Designing a minibinder against acyl carrier protein

Acyl carrier protein posed the problem of a greasy strip set in a strongly acidic surface. Leucine, isoleucine, valine and methionine lay exposed along a helix, with aspartates and glutamates crowded around them, so a binder had to cover the hydrocarbon while leaving the carboxylates either water or a polar partner. All structures and binding outcomes described here were computational, predicted rather than measured.

Target sequence: MSDTADRVKKIVVEHLGVEADKVTEEASFIDDLGADSLDIVELVMAFEEEFGVEIPDDAAEKISTVSDAIKYIDENKG

Starting binder, 84 residues: GPVPSKEEVFRAFERYLERRAQREPAEREFKILVRHILAYAGRQGLLTEDEAEALRGALRSDGIIPKLPAARAARRAIERLRAQ

In silico complex, binder last:
Amino acid sequence: MSDTADRVKKIVVEHLGVEADKVTEEASFIDDLGADSLDIVELVMAFEEEFGVEIPDDAAEKISTVSDAIKYIDENKG
Amino acid sequence: GPVPSKEEVFRAFERYLERRAQREPAEREFKILVRHILAYAGRQGLLTEDEAEALRGALRSDGIIPKLPAARAARRAIERLRAQ
């Protein structure tokens, strides 16, 4: 598991209050982890702060799963 | 009148954050915060037109799409108010 993956999963556990073993890369934030729309908004902003990346609105709309977030962050961090 | 004070804007932000920290639904608190920012920060000239429209959009519809730019606008407005 990559450093990005570990840090993303910690943020997801903290923000959604889910058990770490539920936060698989395939997991959908909404369908599998029970996130509502405000949870997604806050997760996106938390990812930006943690990794020093910008996640434009159109990119954020495409982030549905944990792996979507990890991929975007790895492709866009400096 | 019904226009919130700067302190009431900060308290609306704190209530929103408290609901989020408690893992409780926070939609109502978010919309109250948005209305307070529009009323106070808008009057103070602290919102760009795009920010004001993003905040208004979150009052008109639900879901991630209107909320993300509104949440960003709200955070920037709070930062500007704190800098005063």

In the starting model, the binder's fourth helix lay along the strip, with its first two helices contributing from the side. Each mutant was made from the best design so far, called the parent sequence, and compared with it.

1. The edit R23->W changed a binder loop residue that only grazed target L16 and G17. The calculation favored it strongly, and it became the parent sequence. The tryptophan settled against both residues and hydrogen-bonded to the backbone of target E14. A rigid ring with a hydrogen-bond donor probably suited this helix end better than a flexible, charged chain did.

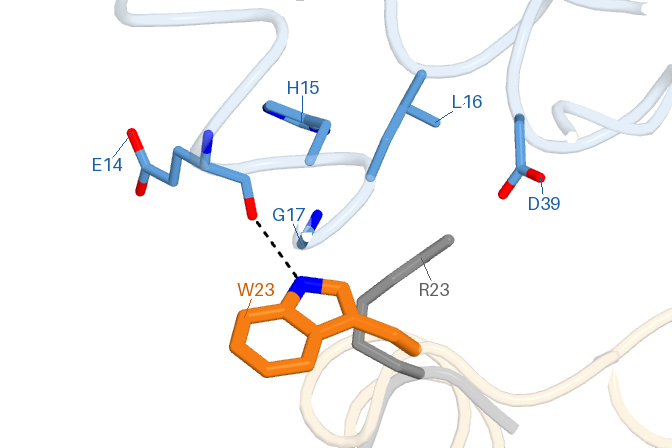
R23->W near target E14, H15, L16 and G17, with the old side chain gray, the new one orange and target residues blue. Throughout, dashed lines are the polar contacts of just the one model drawn; the text goes by what most predictions agree on, which may be fewer bonds.

2. In the binder's fourth helix, P69->K replaced a proline that brushed target D57. The predicted effect was positive, and the edit was kept. The lysine rested against D57, so charge complementarity may have helped, as may the removal of a proline from a helix.

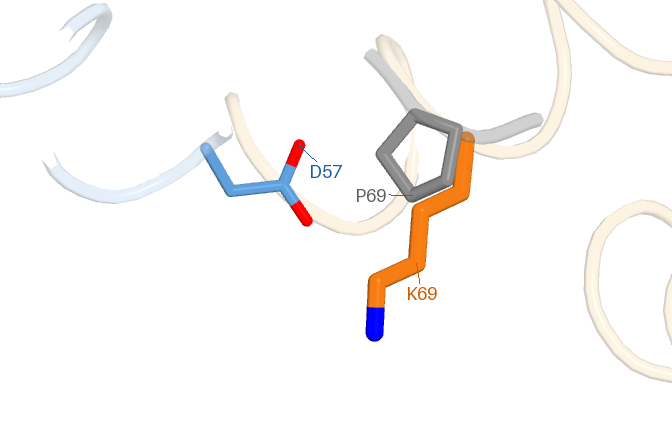
P69->K beside target D57.

3. E27->K reversed a charge in the binder's second helix, where the glutamate lightly touched target S37 and L38. This mutant underperformed in silico and was dropped. The lysine only skimmed L38, and binder I64 lost contact with target I40. Extra positive charge was evidently not useful everywhere, even against so acidic a protein.

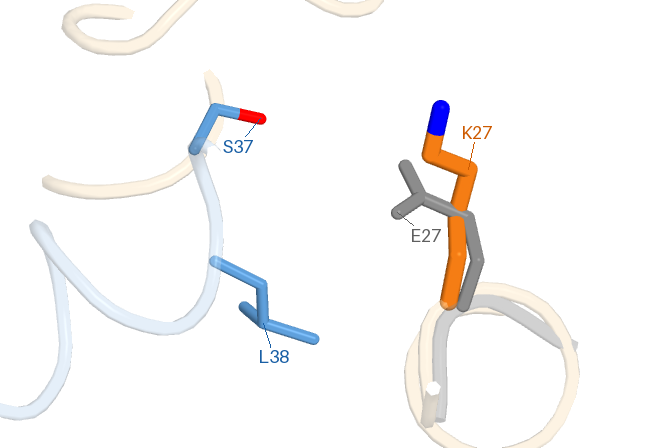
E27->K near target S37 and L38.

4. E27->L put a hydrophobic residue in place of the same glutamate, at the fringe of target S37 and L38. It was heavily disfavored by the calculation, and E27 stayed. The leucine hardly reached L38, while binder I64 parted from target I40 and binder R72 from target M45. Both replacements may have disturbed the binder's seating, although the glutamate's own slight contacts did not explain its value.

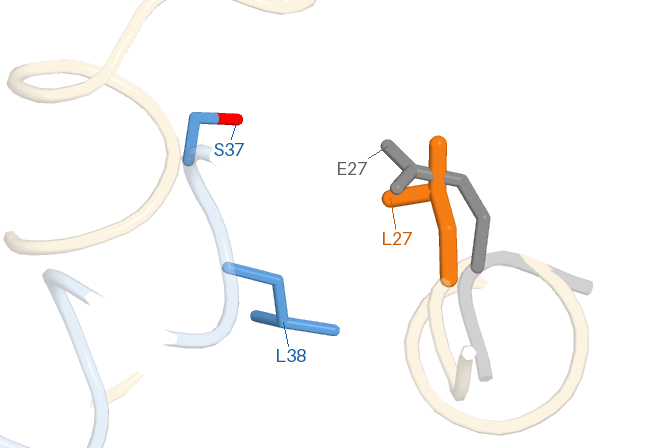
E27->L near target S37 and L38.

5. This mutant combined A26->I, at a loop alanine that grazed target L38, with I65->K, at a fourth-helix isoleucine lying against target D57 and E61. The predicted effect was large and negative, and neither edit was kept. The binder could no longer be placed reliably on the target, which left no contacts to interpret, and the two edits could not be judged separately.

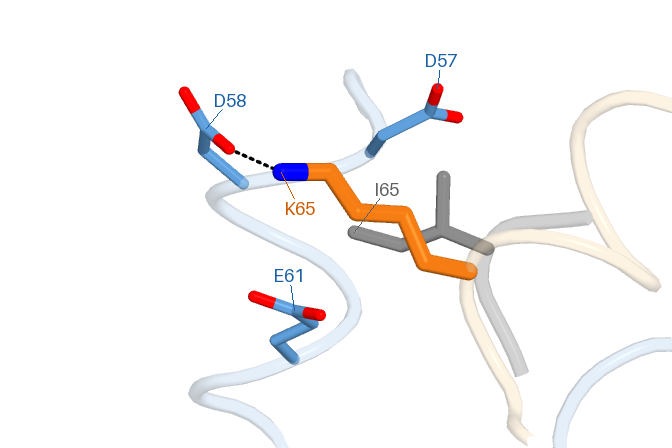
I65->K with target D57, D58 and E61.

6. I65->L and R72->E both altered the fourth helix. Binder I65 had leaned on target D57 and E61, while R72 had formed salt bridges to target E48 and D57, touched M45 and hydrogen-bonded to the I55 backbone. The pair underperformed badly in silico and was discarded. No trustworthy binding arrangement emerged. Placing a carboxylate between two target carboxylates was the likelier cause, though neither edit was tested alone.

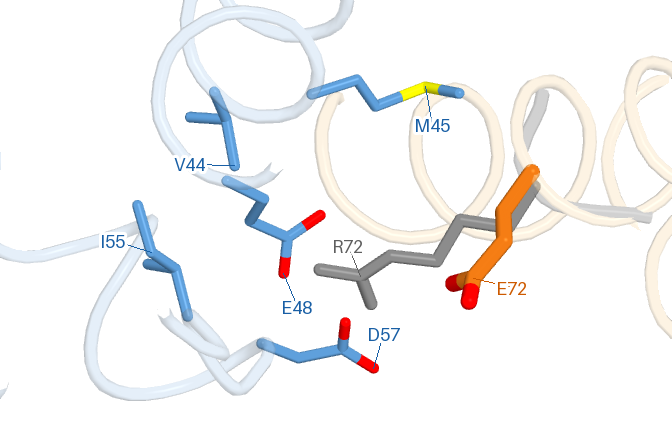
R72->E, laid onto the earlier design's pose, with target M45, E48, I55 and D57.

7. W23->H exchanged the loop tryptophan that covered target L16 and G17 and bonded to the E14 backbone. The calculation was essentially indifferent, so the parent sequence kept W23. Histidine covered the same two residues and bonded to the backbone of target H15 instead, suggesting that a hydrogen-bonding ring mattered more than the full bulk of an indole.

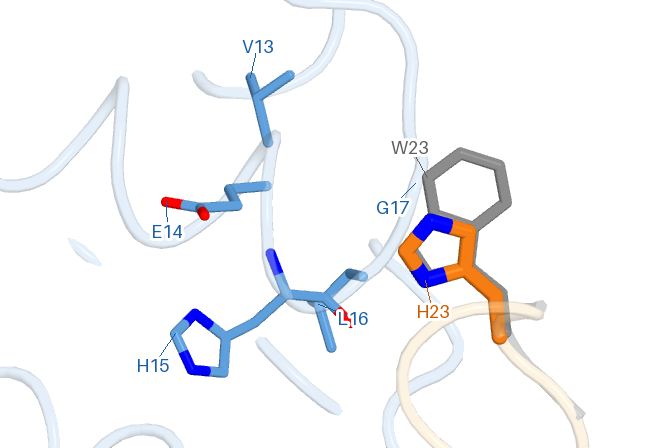
W23->H beside target E14, H15, L16 and G17.

8. R75->V shortened a fourth-helix side chain that, in the parent sequence, lay on target M45 and paired with E49. The calculation disfavored it, and it was set aside. Valine scarcely reached M45 and could not form the salt bridge. A new bridge between binder R20 and target E42 apparently did not make up the difference.

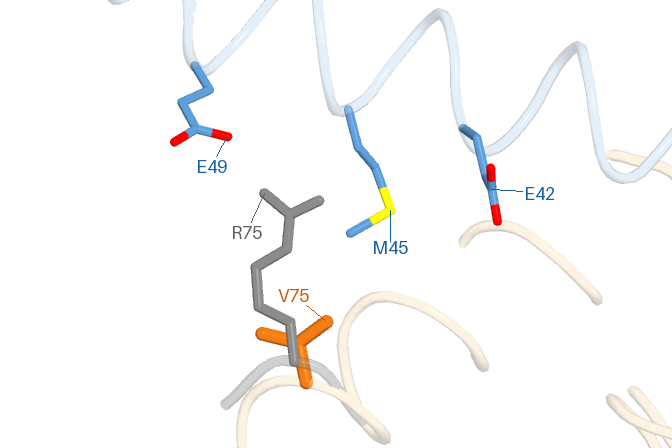
R75->V with target E42, M45 and E49.

9. A71->M enlarged a fourth-helix alanine that sat against target M45. The predicted effect was neutral, and the alanine remained. Methionine reached target V41 as well as M45, and binder R20 gained packing on target D39, but binder R72 came away from M45. The gains and the loss may have cancelled.

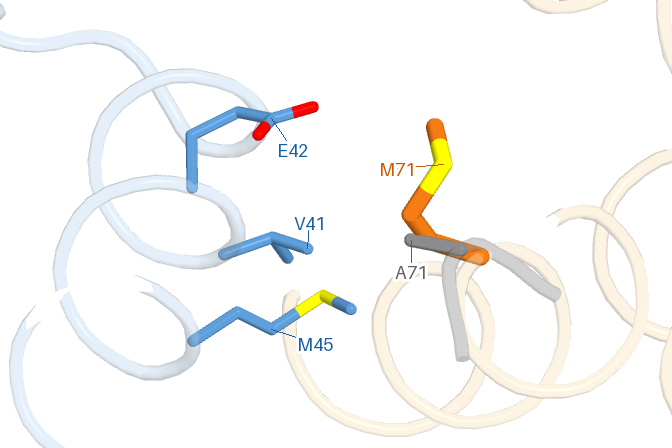
A71->M with target V41, E42 and M45.

10. R75->W put an aromatic ring in place of the arginine that contacted target M45 and E49. In silico it underperformed the parent sequence, which stayed as it was. Tryptophan preserved the M45 contact but not the salt bridge, and binder R20 again paired with target E42. Together with the valine result, this suggested that position 75 needed charge as well as packing.

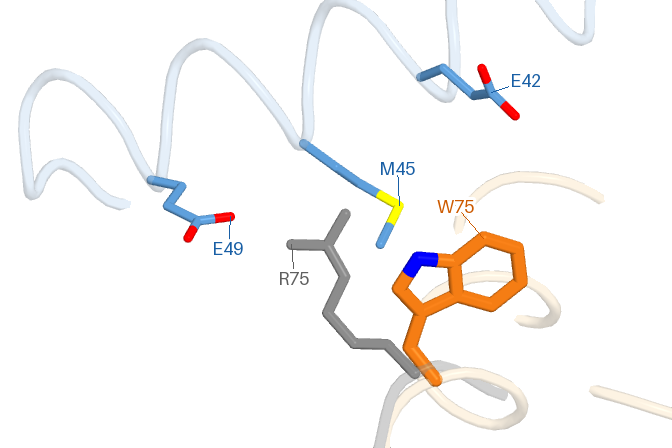
R75->W with target E42, M45 and E49.

11. R20->H and I64->F came together. In the binder's first helix, R20 had formed a salt bridge with target D39 and lain against E42; in the fourth, I64 had touched target S37 and I40. The mutant was favored by the calculation and became the parent sequence. Histidine hydrogen-bonded to target H15 and D39 while staying against E42. Phenylalanine spanned target I40, V41, A60 and E61, although binder L68 lost contact with target V44 and M45. Either the new polar bonds or the broader aromatic cover could have produced the gain.

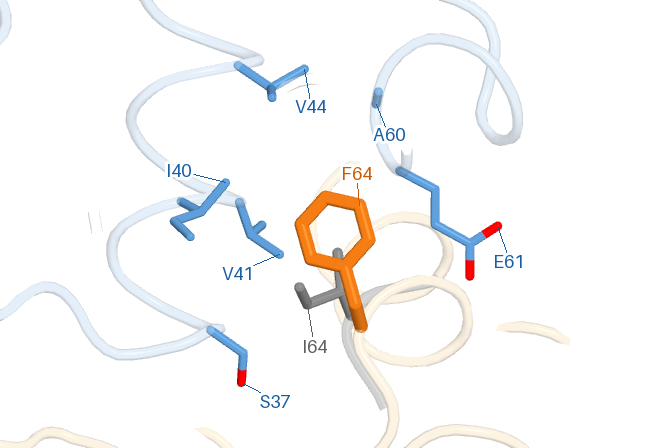
I64->F among target S37, I40, V41, A60 and E61.

12. H20->K replaced the histidine that bonded to target H15 and D39 and touched E42. Predicted binding hardly moved, and H20 was retained. Lysine made only a salt bridge to D39, which seemed a fair exchange for the histidine's wider contacts.

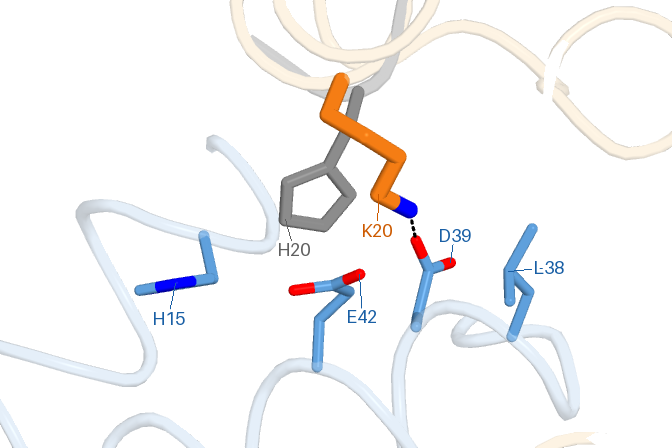
H20->K near target H15, D39 and E42.

13. A71->M was tried in the newer parent sequence, where the alanine still rested on target M45. It performed about equally in silico and was not adopted. Methionine again added target V41, and binder K67 met target L38, but binder Y16 left L38 and binder I65 left target D57. The extra bulk appeared merely to redistribute contacts.

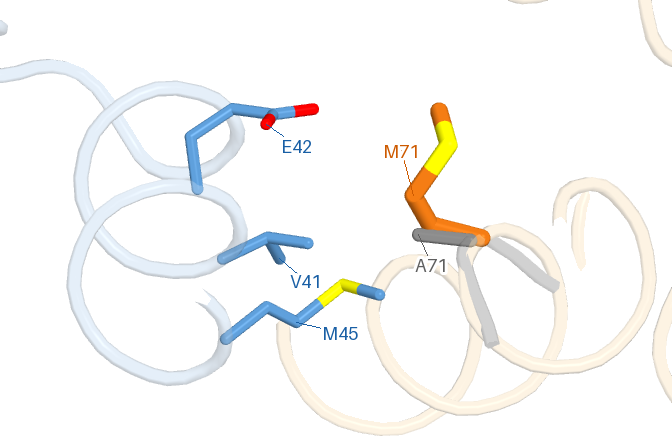
A71->M beside target V41, E42 and M45.

14. H20->R was paired with F64->A, changing the histidine that engaged target H15, D39 and E42 and the ring that covered target I40, V41, A60 and E61. The calculation disfavored this mutant by a wide margin, and both edits were dropped. Arginine recovered its D39 salt bridge, whereas alanine only brushed target S37 and V41; binder L68 shifted from target D57 to V44 and M45. Since arginine had served in earlier parent sequences, lost bulk at position 64 was the more plausible cause, though it was not isolated.

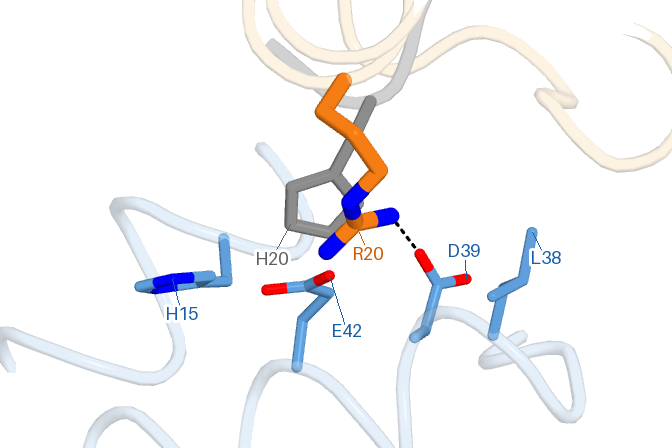
H20->R near target H15, D39 and E42.

15. F64->L substituted an aliphatic side chain for the ring lying across target I40, V41, A60 and E61. The predicted effect was negligible, so F64 stayed. Leucine held only I40, while target L38 traded binder Y16 for K67. A sizeable hydrophobic residue seemed sufficient here, aromatic or not.

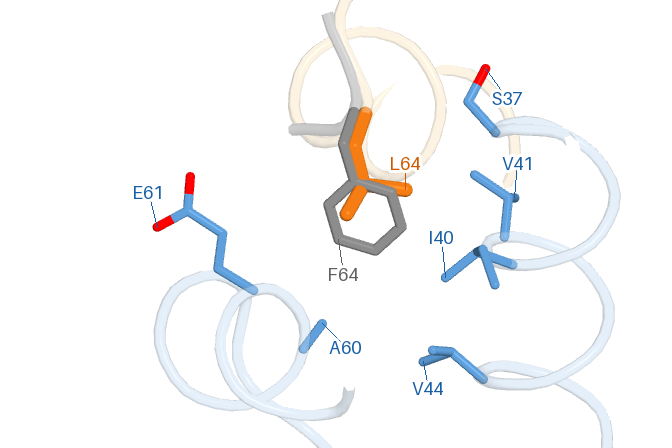
F64->L among target I40, V41, A60 and E61.

16. P25->I changed a binder loop proline that made glancing contact with target D36. The predicted effect was strongly negative, and the proline was kept. Isoleucine found no stable partner. Binder W23 moved onto target D36, giving up L16 and its bond to the E14 backbone, and binder H20 lost target E42. The proline had probably held the loop in a shape that positioned W23.

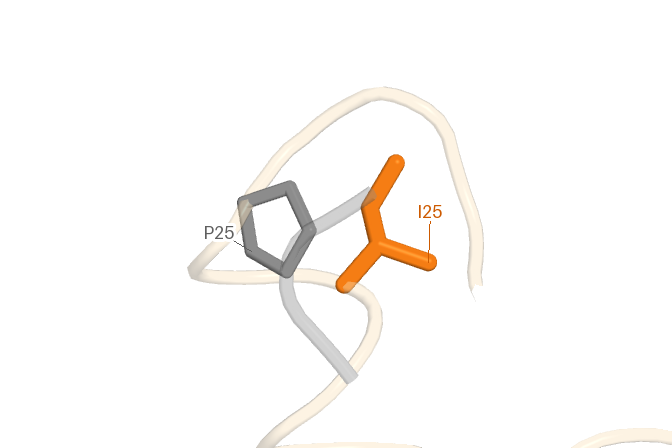
P25->I, with the old binder laid onto the new pose.

The best design came from mutant 11 and carried R20->H, R23->W, I64->F and P69->K. It far outperformed the starting binder in silico, and its interface was modelled with confidence.

Final sequence: GPVPSKEEVFRAFERYLERHAQWEPAEREFKILVRHILAYAGRQGLLTEDEAEALRGALRSDGFIPKLKAARAARRAIERLRAQ

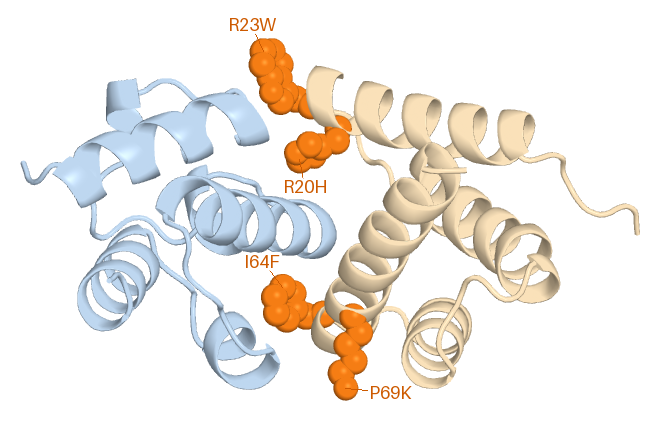
The whole final complex, with the target pale blue, the binder pale orange and side chains that differ from the start as orange spheres.

Overall, the predictions favored hydrophobic cover for the target's strip, edged with partners for its acids. Binder Y16 and F30 covered target L38, L68 covered V41, and K67 bonded to S37, though none was edited. Binder position 64 suited a substantial hydrophobic residue such as phenylalanine or leucine, whereas alanine sufficed at 71. Position 23 suited a hydrogen-bonding ring, tryptophan or histidine, against target L16 and G17, and position 20 accepted histidine or lysine facing target D39. Along the fourth helix, the favored design placed K69 by target D57, R72 between E48 and D57, and R75 over M45 within reach of E42 or E49. The calculations argued against uncharged replacements for binder R75 and, less directly, against an acid at 72, a tiny residue at 64, or A26->I combined with I65->K. They also favored keeping binder P25 and E27, which mattered despite hardly touching the target, and in the glutamate's case despite the like charge of target D36 nearby.